User: How can a nanobody cover an oily protein surface while also satisfying the polar backbone beside it? The target is a surface antigen domain-containing protein from Acidocella aminolytica.

Target sequence: MSGIPTGVMTSGDWSAFQAAAQKLLGEMPSTLGQHQDWKGPSGASGTLTIERIYEKDDMPCRTLGSVFNTKTNPGTYQYKLNMCRDSKGEWKILS

Starting nanobody: DVQLVESGGGSVQAGGSLRLSCAASGRTSSILPMAWFRQAPGKEREFVVAIFLLVGLTSYADSVKGRFTISVDNAKDTVYLQMNSLKPEDTAVYYCAAQVLILGPGAKTLYWGLGTQVTVSS

The two are predicted to dock like this:
Amino acid sequence: MSGIPTGVMTSGDWSAFQAAAQKLLGEMPSTLGQHQDWKGPSGASGTLTIERIYEKDDMPCRTLGSVFNTKTNPGTYQYKLNMCRDSKGEWKILS
Amino acid sequence: DVQLVESGGGSVQAGGSLRLSCAASGRTSSILPMAWFRQAPGKEREFVVAIFLLVGLTSYADSVKGRFTISVDNAKDTVYLQMNSLKPEDTAVYYCAAQVLILGPGAKTLYWGLGTQVTVSS
């Protein structure tokens, strides 16, 4: 599965990020502070950390803290993802 | 599913400006990067610009840097491409693309619009 090839994060970088998210969310039971590093082929890299464990509308949910760097746009970038697992077993951002 | 609809294409003289829009609908909360690509007749589709929506990180192709600007209106789930100082070599069909973060077997994660024509005459 390929992602959008960007000059900042290539499709391979996206694949590495997504694999880390899949591994982190697939390790059960989830533990606060559990983390997963990733490194993409273009030199982008980061860490995903479980910062919150909760439920919404009977779905298991997690807040993931994301810290990453890219080679082409130097600097540390941070954001949070609120992801929930639906009845098909897919994790997606709900807001 | 996500649908992407481009608009704002047209004809302009060299040196002119156009603003493209890409309106997203459907499960838009899962979109992380959005991008513009273009394809001129007889050429491969090429990257123009991307934005990583959660942090506003942008990346431009060298050929458009300084002339094109991407921006976002989150309230409308719309991404814009402001194209200034247009050149005949910018003539192409411009496509919007979105990558969604959905983790699970069989999930479709990459979506494309149908494109909008930009023509820059000498």
């Amino acid at each position: 599965m390929s992602g959008i090839p960007t000059g900042v994060m290539t499709s391979g970088d996206w694949s590495a990020f997504q694999a880390a998210a899949q591994k982190l969310l697939g390790e059960m039971p989830s533990t606060l502070g559990q983390h997963q590093d990733w490194k993409g082929p273009s030199g982008a890299s980061g860490t995903l950390t479980i910062e919150r464990i909760y439920e919404k509308d009977d779905m298991p949910c997690r807040t993931l803290g994301s810290v990453f760097n890219t080679k082409t746009n130097p600097g540390t970038y941070q954001y949070k993802l609120n992801m929930c697992r639906d009845s098909k077993g897919e994790w997606k951002i709900l807001s | 599913d996500v649908q992407l609809v481009e608009s704002g294409g047209g004809s302009v003289q060299a040196g002119g400006s156009l603003r493209l829009s890409c309106a997203a609908s459907g499960r838009t909360s899962s979109i992380l990067p959005m991008a513009w690509f273009r394809q001129a007749p007889g050429k491969e589709r090429e990257f123009v610009v991307a934005i990583f929506l959660l942090v506003g990180l942008t990346s431009y192709a060298d050929s458009v840097k300084g002339r094109f600007t991407i921006s976002v209106d989150n309230a409308k789930d719309t991404v814009y491409l402001q194209m200034n100082s247009l050149k005949p070599e910018d003539t192409a069909v411009y496509y919007c693309a979105a990558q969604v973060l959905i983790l699970g077997p069989g999930a479709k994660t990459l979506y494309w619009g149908l494109g909008t024509q930009v023509t820059v005459s000498s």

Reply: It has to match shape and chemistry together, since burying nonpolar side chains is favorable but burying unpaired polar groups is costly. This site spans a helix, several strands and an N-terminal loop. All structures and outcomes here are computed by a model that scores predicted interfaces, and none is measured. Numbering runs sequentially along each chain, not by an antibody scheme. Each trial mutates the best design so far, called the parent.

User: What does L54->I + L101->V + L110->N do?

Reply: It is far inferior by the score. In the parent, CDR2's L54 rests on target Y79, while in CDR3, L101 meets target F17, M83 and I93, and L110 meets target I4. Reshaping these leucines or making them polar may spoil the packing, but the variant has no reliable pose to confirm that.

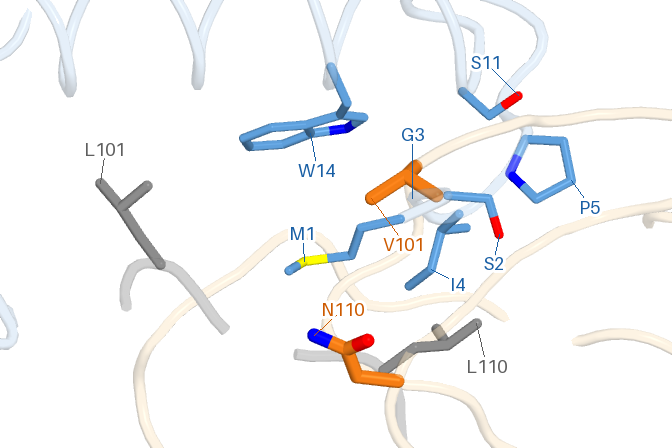
L101->V + L110->N overlaid on the parent's pose, with old side chains gray, new ones orange and target residues, including I4 and W14, blue. Only one of the repeated predictions is pictured each time, with dashes for its possible hydrogen bonds; the text follows the consensus of the predictions, so the two can differ.

User: And S29->W + L101->H + T109->N?

Reply: This too scores as far inferior, and its placement is uncertain. The parent's S29, in CDR1, hydrogen-bonds to the backbone of target I93. Tryptophan removes that hydroxyl, and histidine brings polarity to L101's oily surroundings, so either could contribute.

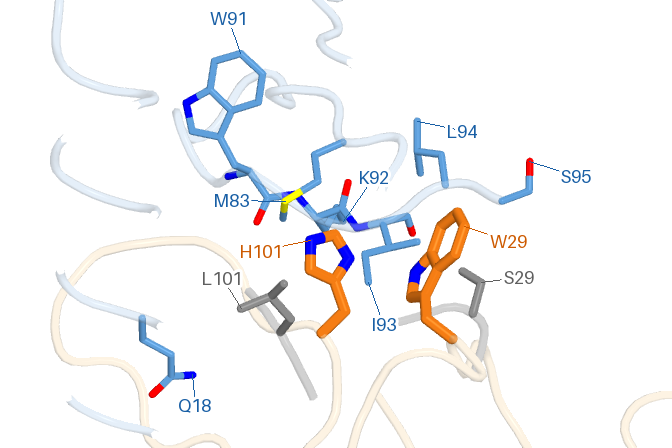
L101->H + S29->W overlaid on the parent's pose near target M83 and I93.

User: What about L54->R + T109->N?

Reply: By the score it is far superior, and it becomes the parent. Binder R54 still lies against target Y79 and adds a hydrogen bond to the backbone of target K80. Arginine plausibly suits this strand because its stem can pack while its tip donates hydrogen bonds. CDR3's N109 only grazes target Q18, though its share cannot be separated. Binder L32 also gains target F17, while binder S30 and S59 lose hydrogen bonds.

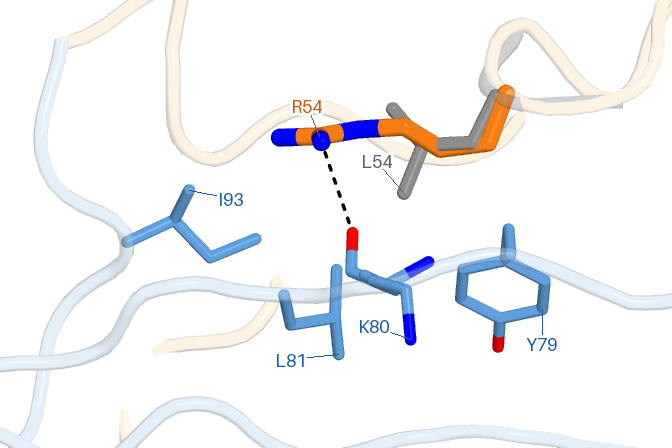
L54->R beside target Y79 and K80.

User: How does S29->W + L101->M fare?

Reply: The score rates it far inferior. Binder W29 lies against target I93 and L94 but gives up serine's hydrogen bond. Binder M101 keeps target F17, M83 and I93 while losing Q18. The missing bond or methionine's greater flexibility may be the cost.

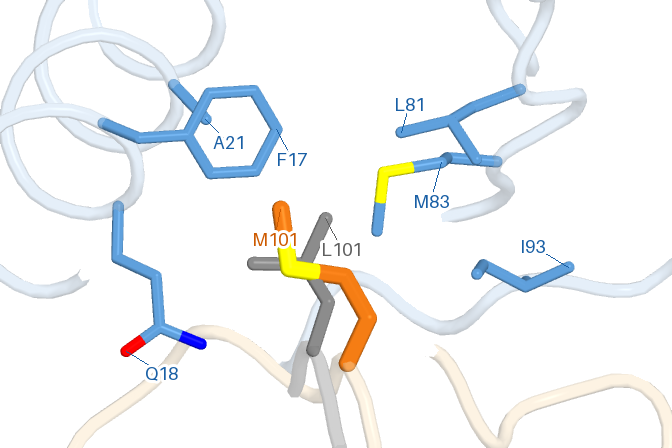
L101->M among target F17, Q18, M83 and I93.

User: What happens with L32->V + S59->H?

Reply: It is inferior by the score. CDR1's L32 spans target W14, F17 and I93, whereas the shorter valine reaches only W14. CDR2's position 59 touches target G7 either way, so lost reach seems the likelier explanation.

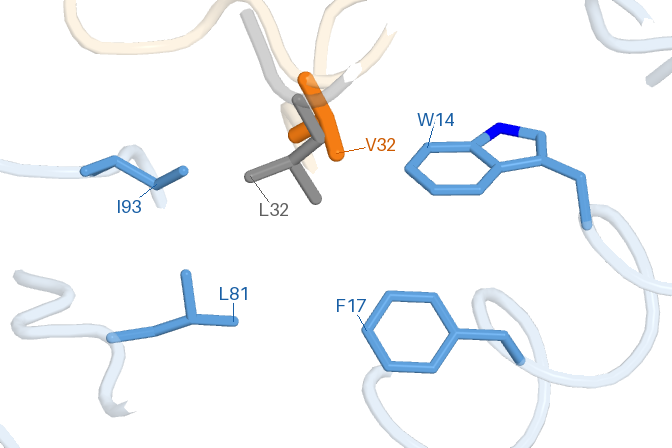
L32->V near target W14, F17 and I93.

User: And G104->S + L110->N, both in CDR3?

Reply: The pair scores as inferior to the parent. Binder S104 gains a hydrogen bond to target E90, but N110 loses leucine's contact with target I4, and binder I102 leaves target E90 and K92. An added polar contact apparently does not repay the lost packing.

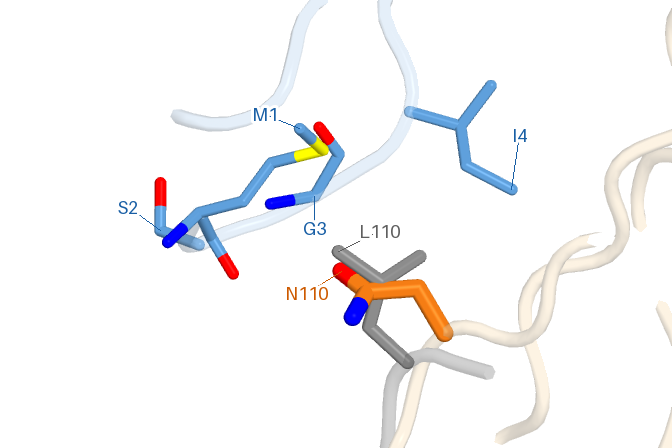
L110->N beside target G3 and I4.

User: What comes of P33->Q + Q99->G + I102->F?

Reply: This trial is superior by the score, and all three mutations carry forward. Unlike proline, CDR1's Q33 has a polar side chain, which hydrogen-bonds to the backbone of target M9. In CDR3, G99 surrenders glutamine's bond to the target I4 backbone, and F102 trades packing on target E90 and K92 for a bond from its own backbone to target Q18. The nanobody also repositions, and its R27 forms a salt bridge with target E90, so no single mutation earns the credit.

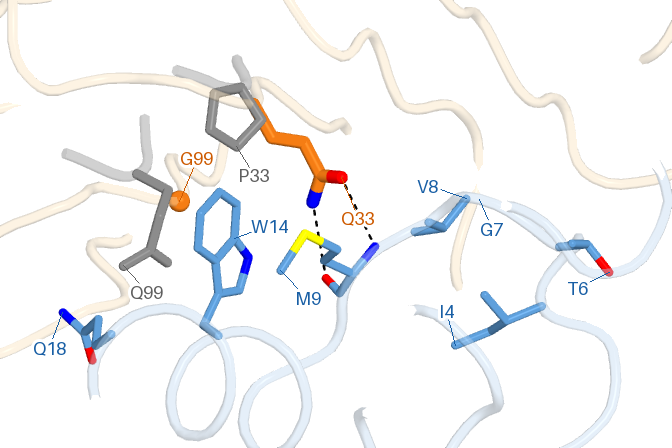
P33->Q + Q99->G near target I4, M9 and W14.

User: What about S30->N + F52->P + F102->I?

Reply: It comes out far inferior by the score, with no dependable pose. In the parent, CDR2's F52 sits against target F68 and Y79. Proline removes that aromatic ring and constrains the backbone, a plausible problem, although the other mutations may contribute.

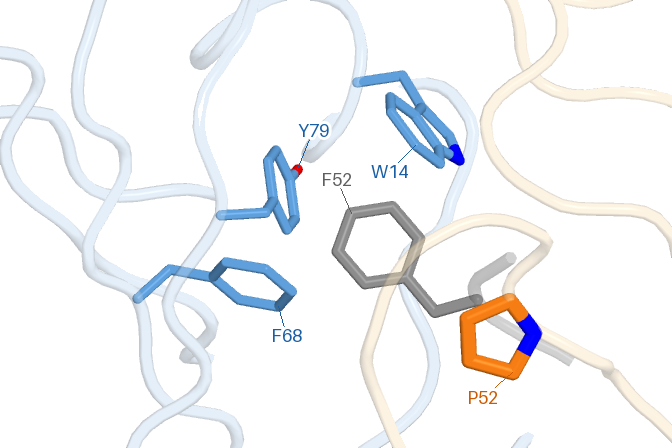
F52->P with target W14, F68 and Y79.

User: And F52->P + G99->R?

Reply: That is also far inferior by the score. Binder P52 makes no lasting contact, and the nanobody moves. Its R99 hydrogen-bonds to target S11 and leans on W14, but its Q33 loses the bond to target M9. Both proline trials are consistent with a need for aromatic packing at 52.

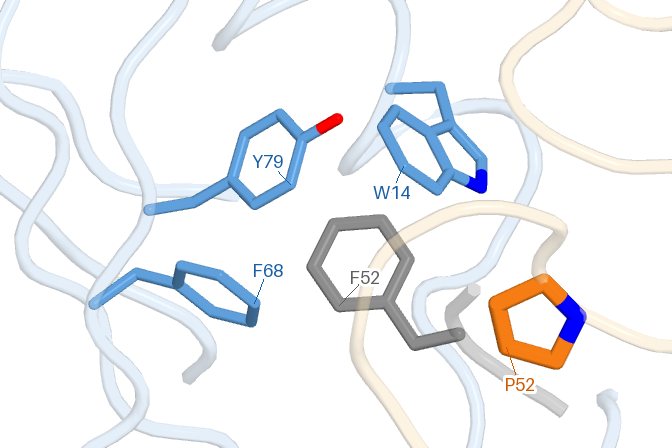
F52->P shown beside target F68, Y79 and W14.

User: How does S30->Y + G99->A do?

Reply: The score places it far inferior to the parent. CDR1's Y30 gains a hydrogen bond to target E90 and contact with K92, and binder A99 settles against target W14. However, binder Q33 again loses target M9, and framework F47 loses target I4. These losses may matter, but the contacts do not clearly explain so large a drop.

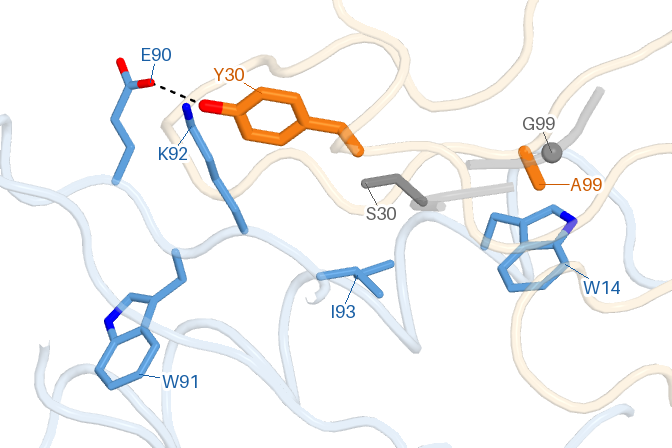
S30->Y + G99->A near target W14, E90 and K92.

User: What does L32->R + L101->F give?

Reply: A design far inferior by the score, which cannot be placed reliably. Both parent leucines touch target F17 in a nonpolar patch. Arginine would probably bury a charge there, and phenylalanine may crowd it.

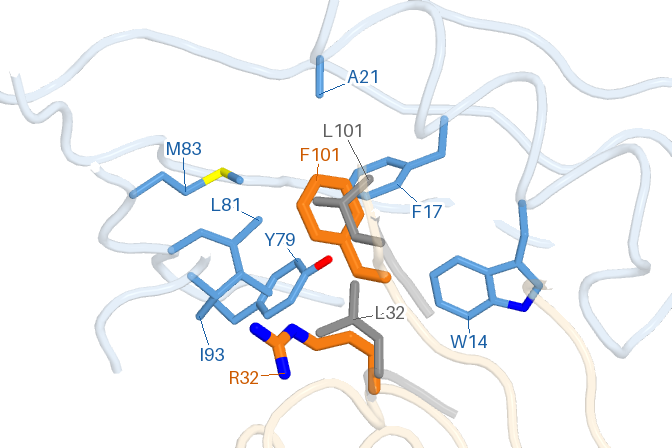
L101->F + L32->R among target W14, F17, M83 and I93.

User: And R54->L + V100->H + L103->V?

Reply: It scores as far inferior, and the pose is again unresolved. Leucine cannot reproduce the hydrogen bonds that binder R54 now makes to the backbone of target K80 and S95. In CDR3, valine may fall short of target Q18 and A21, which L103 reaches. The parent's V100 only skims the target, leaving histidine's effect unclear.

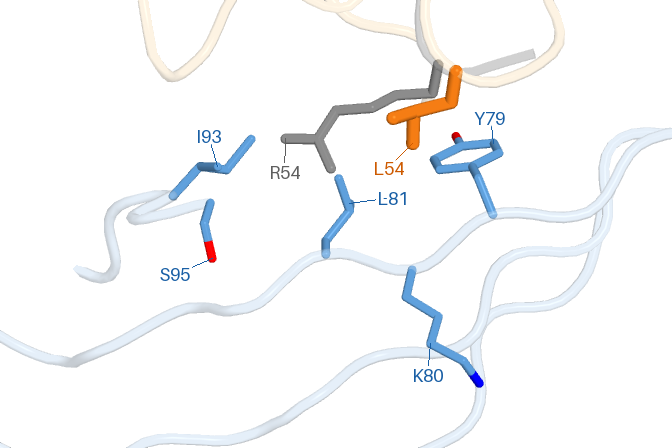
R54->L overlaid on the parent's pose near target Y79, K80 and S95.

User: What happens with Q33->E + G99->Q?

Reply: The result is superior by the score and becomes the parent. Binder E33 keeps the bond to target M9 and adds hydrogen bonds to the target's V8 backbone and W14 side chain. A carboxylate is a strong acceptor, which may suit backbone NH groups and an indole NH. The restored binder Q99 rests on target W14, and in an adjusted pose binder S30 and L32 engage target I93, while framework F47 sheds contacts. Either mutation could drive the gain.

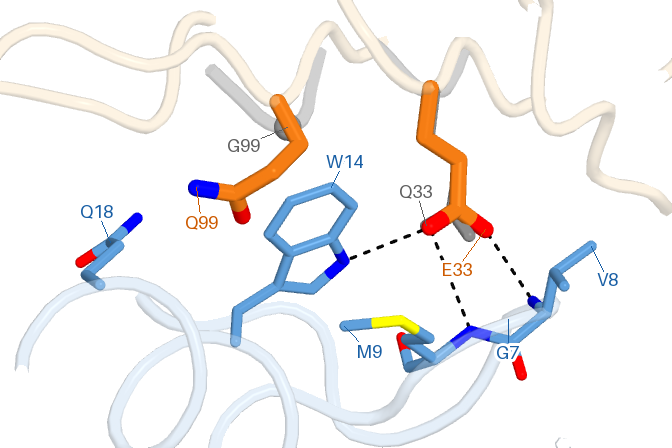
Q33->E + G99->Q beside target V8, M9 and W14.

User: What about S29->A + A50->S?

Reply: It is about level by the score, so the parent stays. Binder A29 loses the hydrogen bond to the target I93 backbone, while CDR2's S50 gains one to the target V8 backbone. The effects may cancel, or both may be small.

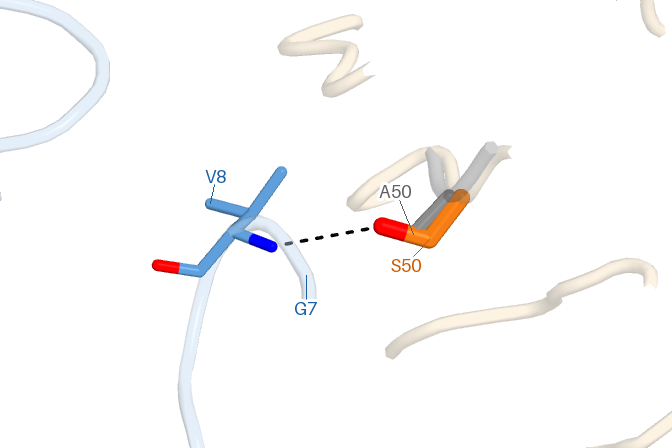
A50->S next to target G7 and V8.

User: And R54->P + Q99->I?

Reply: By the score, this is far inferior. Binder P54 still touches target Y79 but loses the bonds to K80 and S95. Binder I99 contacts target T6 and W14, while binder E33 loses its bond to target V8. Nonpolar contact seems a poor substitute for these hydrogen bonds.

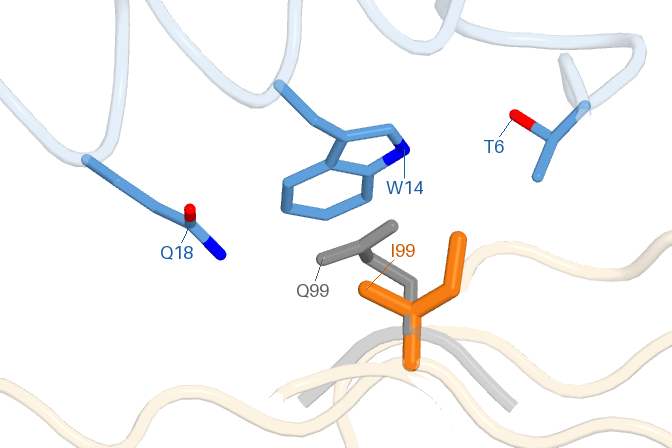
Q99->I near target T6, W14 and Q18.

User: How does F52->N + R54->I fare?

Reply: It is far inferior by the score. The parent's F52 nestles among target V8, W14, F68 and Y79, whereas the small, polar asparagine merely brushes V8. Binder I54 retains target Y79 without arginine's backbone bonds. Both losses probably matter.

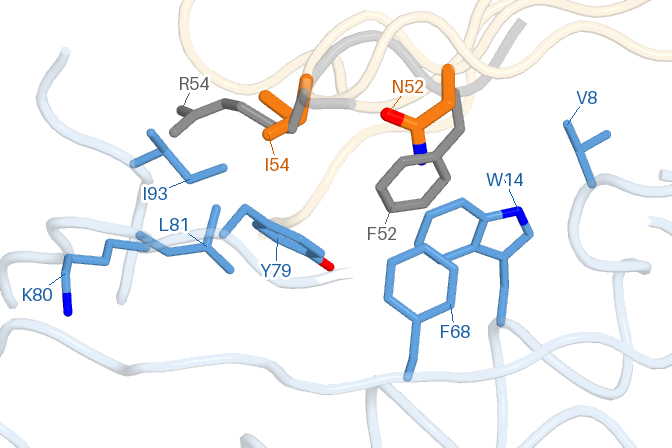
F52->N + R54->I among target W14, F68, Y79 and K80.

User: What about R54->L + L110->Y?

Reply: The score marks it far inferior. Binder L54 keeps target Y79 but not the hydrogen bonds, again suggesting that packing there is only part of arginine's role. Binder Y110 also leaves target G3 and I4 and scarcely reaches T6, so the cause may be shared.

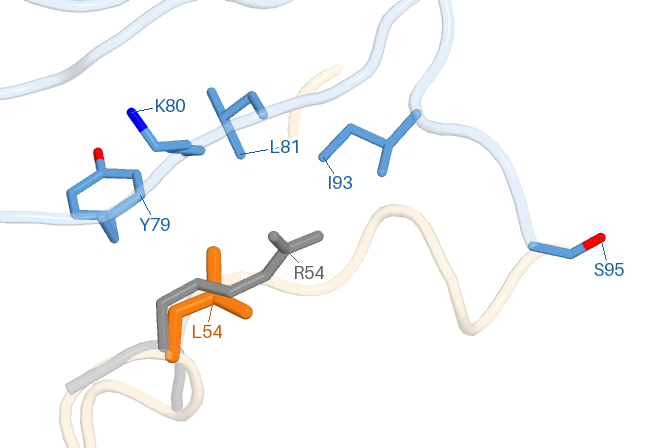
R54->L beside target Y79, K80 and S95.

User: And L101->V + L110->Y?

Reply: This variant is far inferior by the score and lacks a trustworthy pose. Valine may be too short to span target F17, M83 and I93, and tyrosine may fit poorly where leucine meets target G3 and I4.

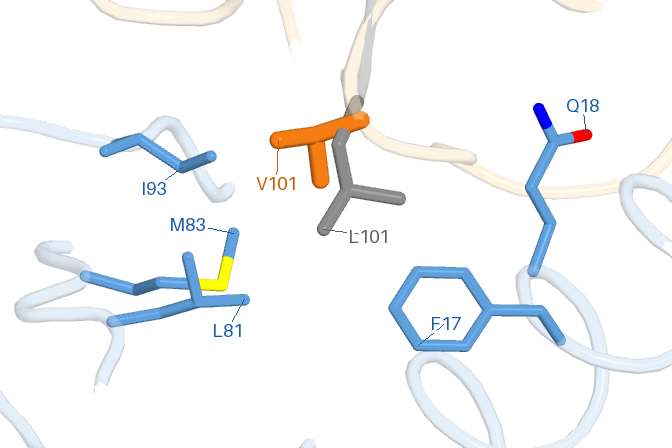
L101->V overlaid on the parent's pose near target F17, M83 and I93.

User: Which design is best overall?

Reply: The parent produced by Q33->E + G99->Q. It is far superior to the start by the score, and its interface is confidently predicted. Its net mutations are P33->E + L54->R + I102->F + T109->N.

Final nanobody: DVQLVESGGGSVQAGGSLRLSCAASGRTSSILEMAWFRQAPGKEREFVVAIFLRVGLTSYADSVKGRFTISVDNAKDTVYLQMNSLKPEDTAVYYCAAQVLFLGPGAKNLYWGLGTQVTVSS

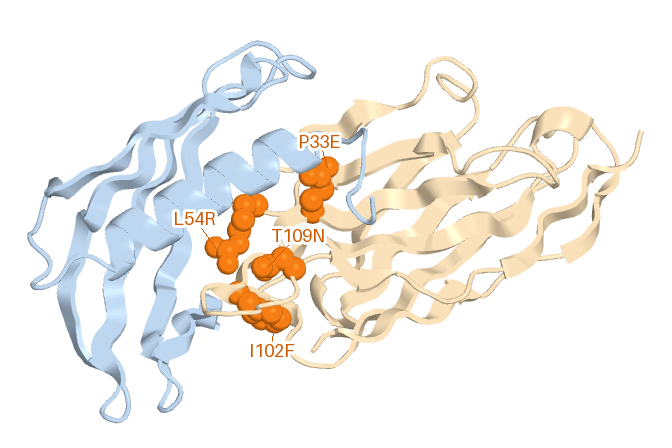
The final complex, with the target pale blue, the binder pale orange and side chains that differ from the start as orange spheres.

User: What does this target want from a binder?

Reply: The predictions favor closely fitted nonpolar side chains bordered by hydrogen bonds to the target's backbone. Since every trial combines mutations, each position's preference is an inference.

For packing, they favor leucines at binder 32 and 101 against target F17 and I93, and phenylalanine at 52 among target W14, F68 and Y79. Binder L103 extends the interface to target A21 and W91, and binder L110 covers target I4.

For hydrogen bonding, they favor a long donor, arginine, at binder 54, reaching the backbone of target K80 and S95. They also favor an acceptor, glutamate, at 33, facing target V8, M9 and W14, paired with glutamine at 99.

They disfavor shortening or charging binder 32, reshaping 101, removing the aromatic ring at 52, making 54 purely nonpolar, and placing asparagine or tyrosine at 110. In these predictions, a new hydrogen bond to target E90 does not make up for the accompanying loss of established contacts.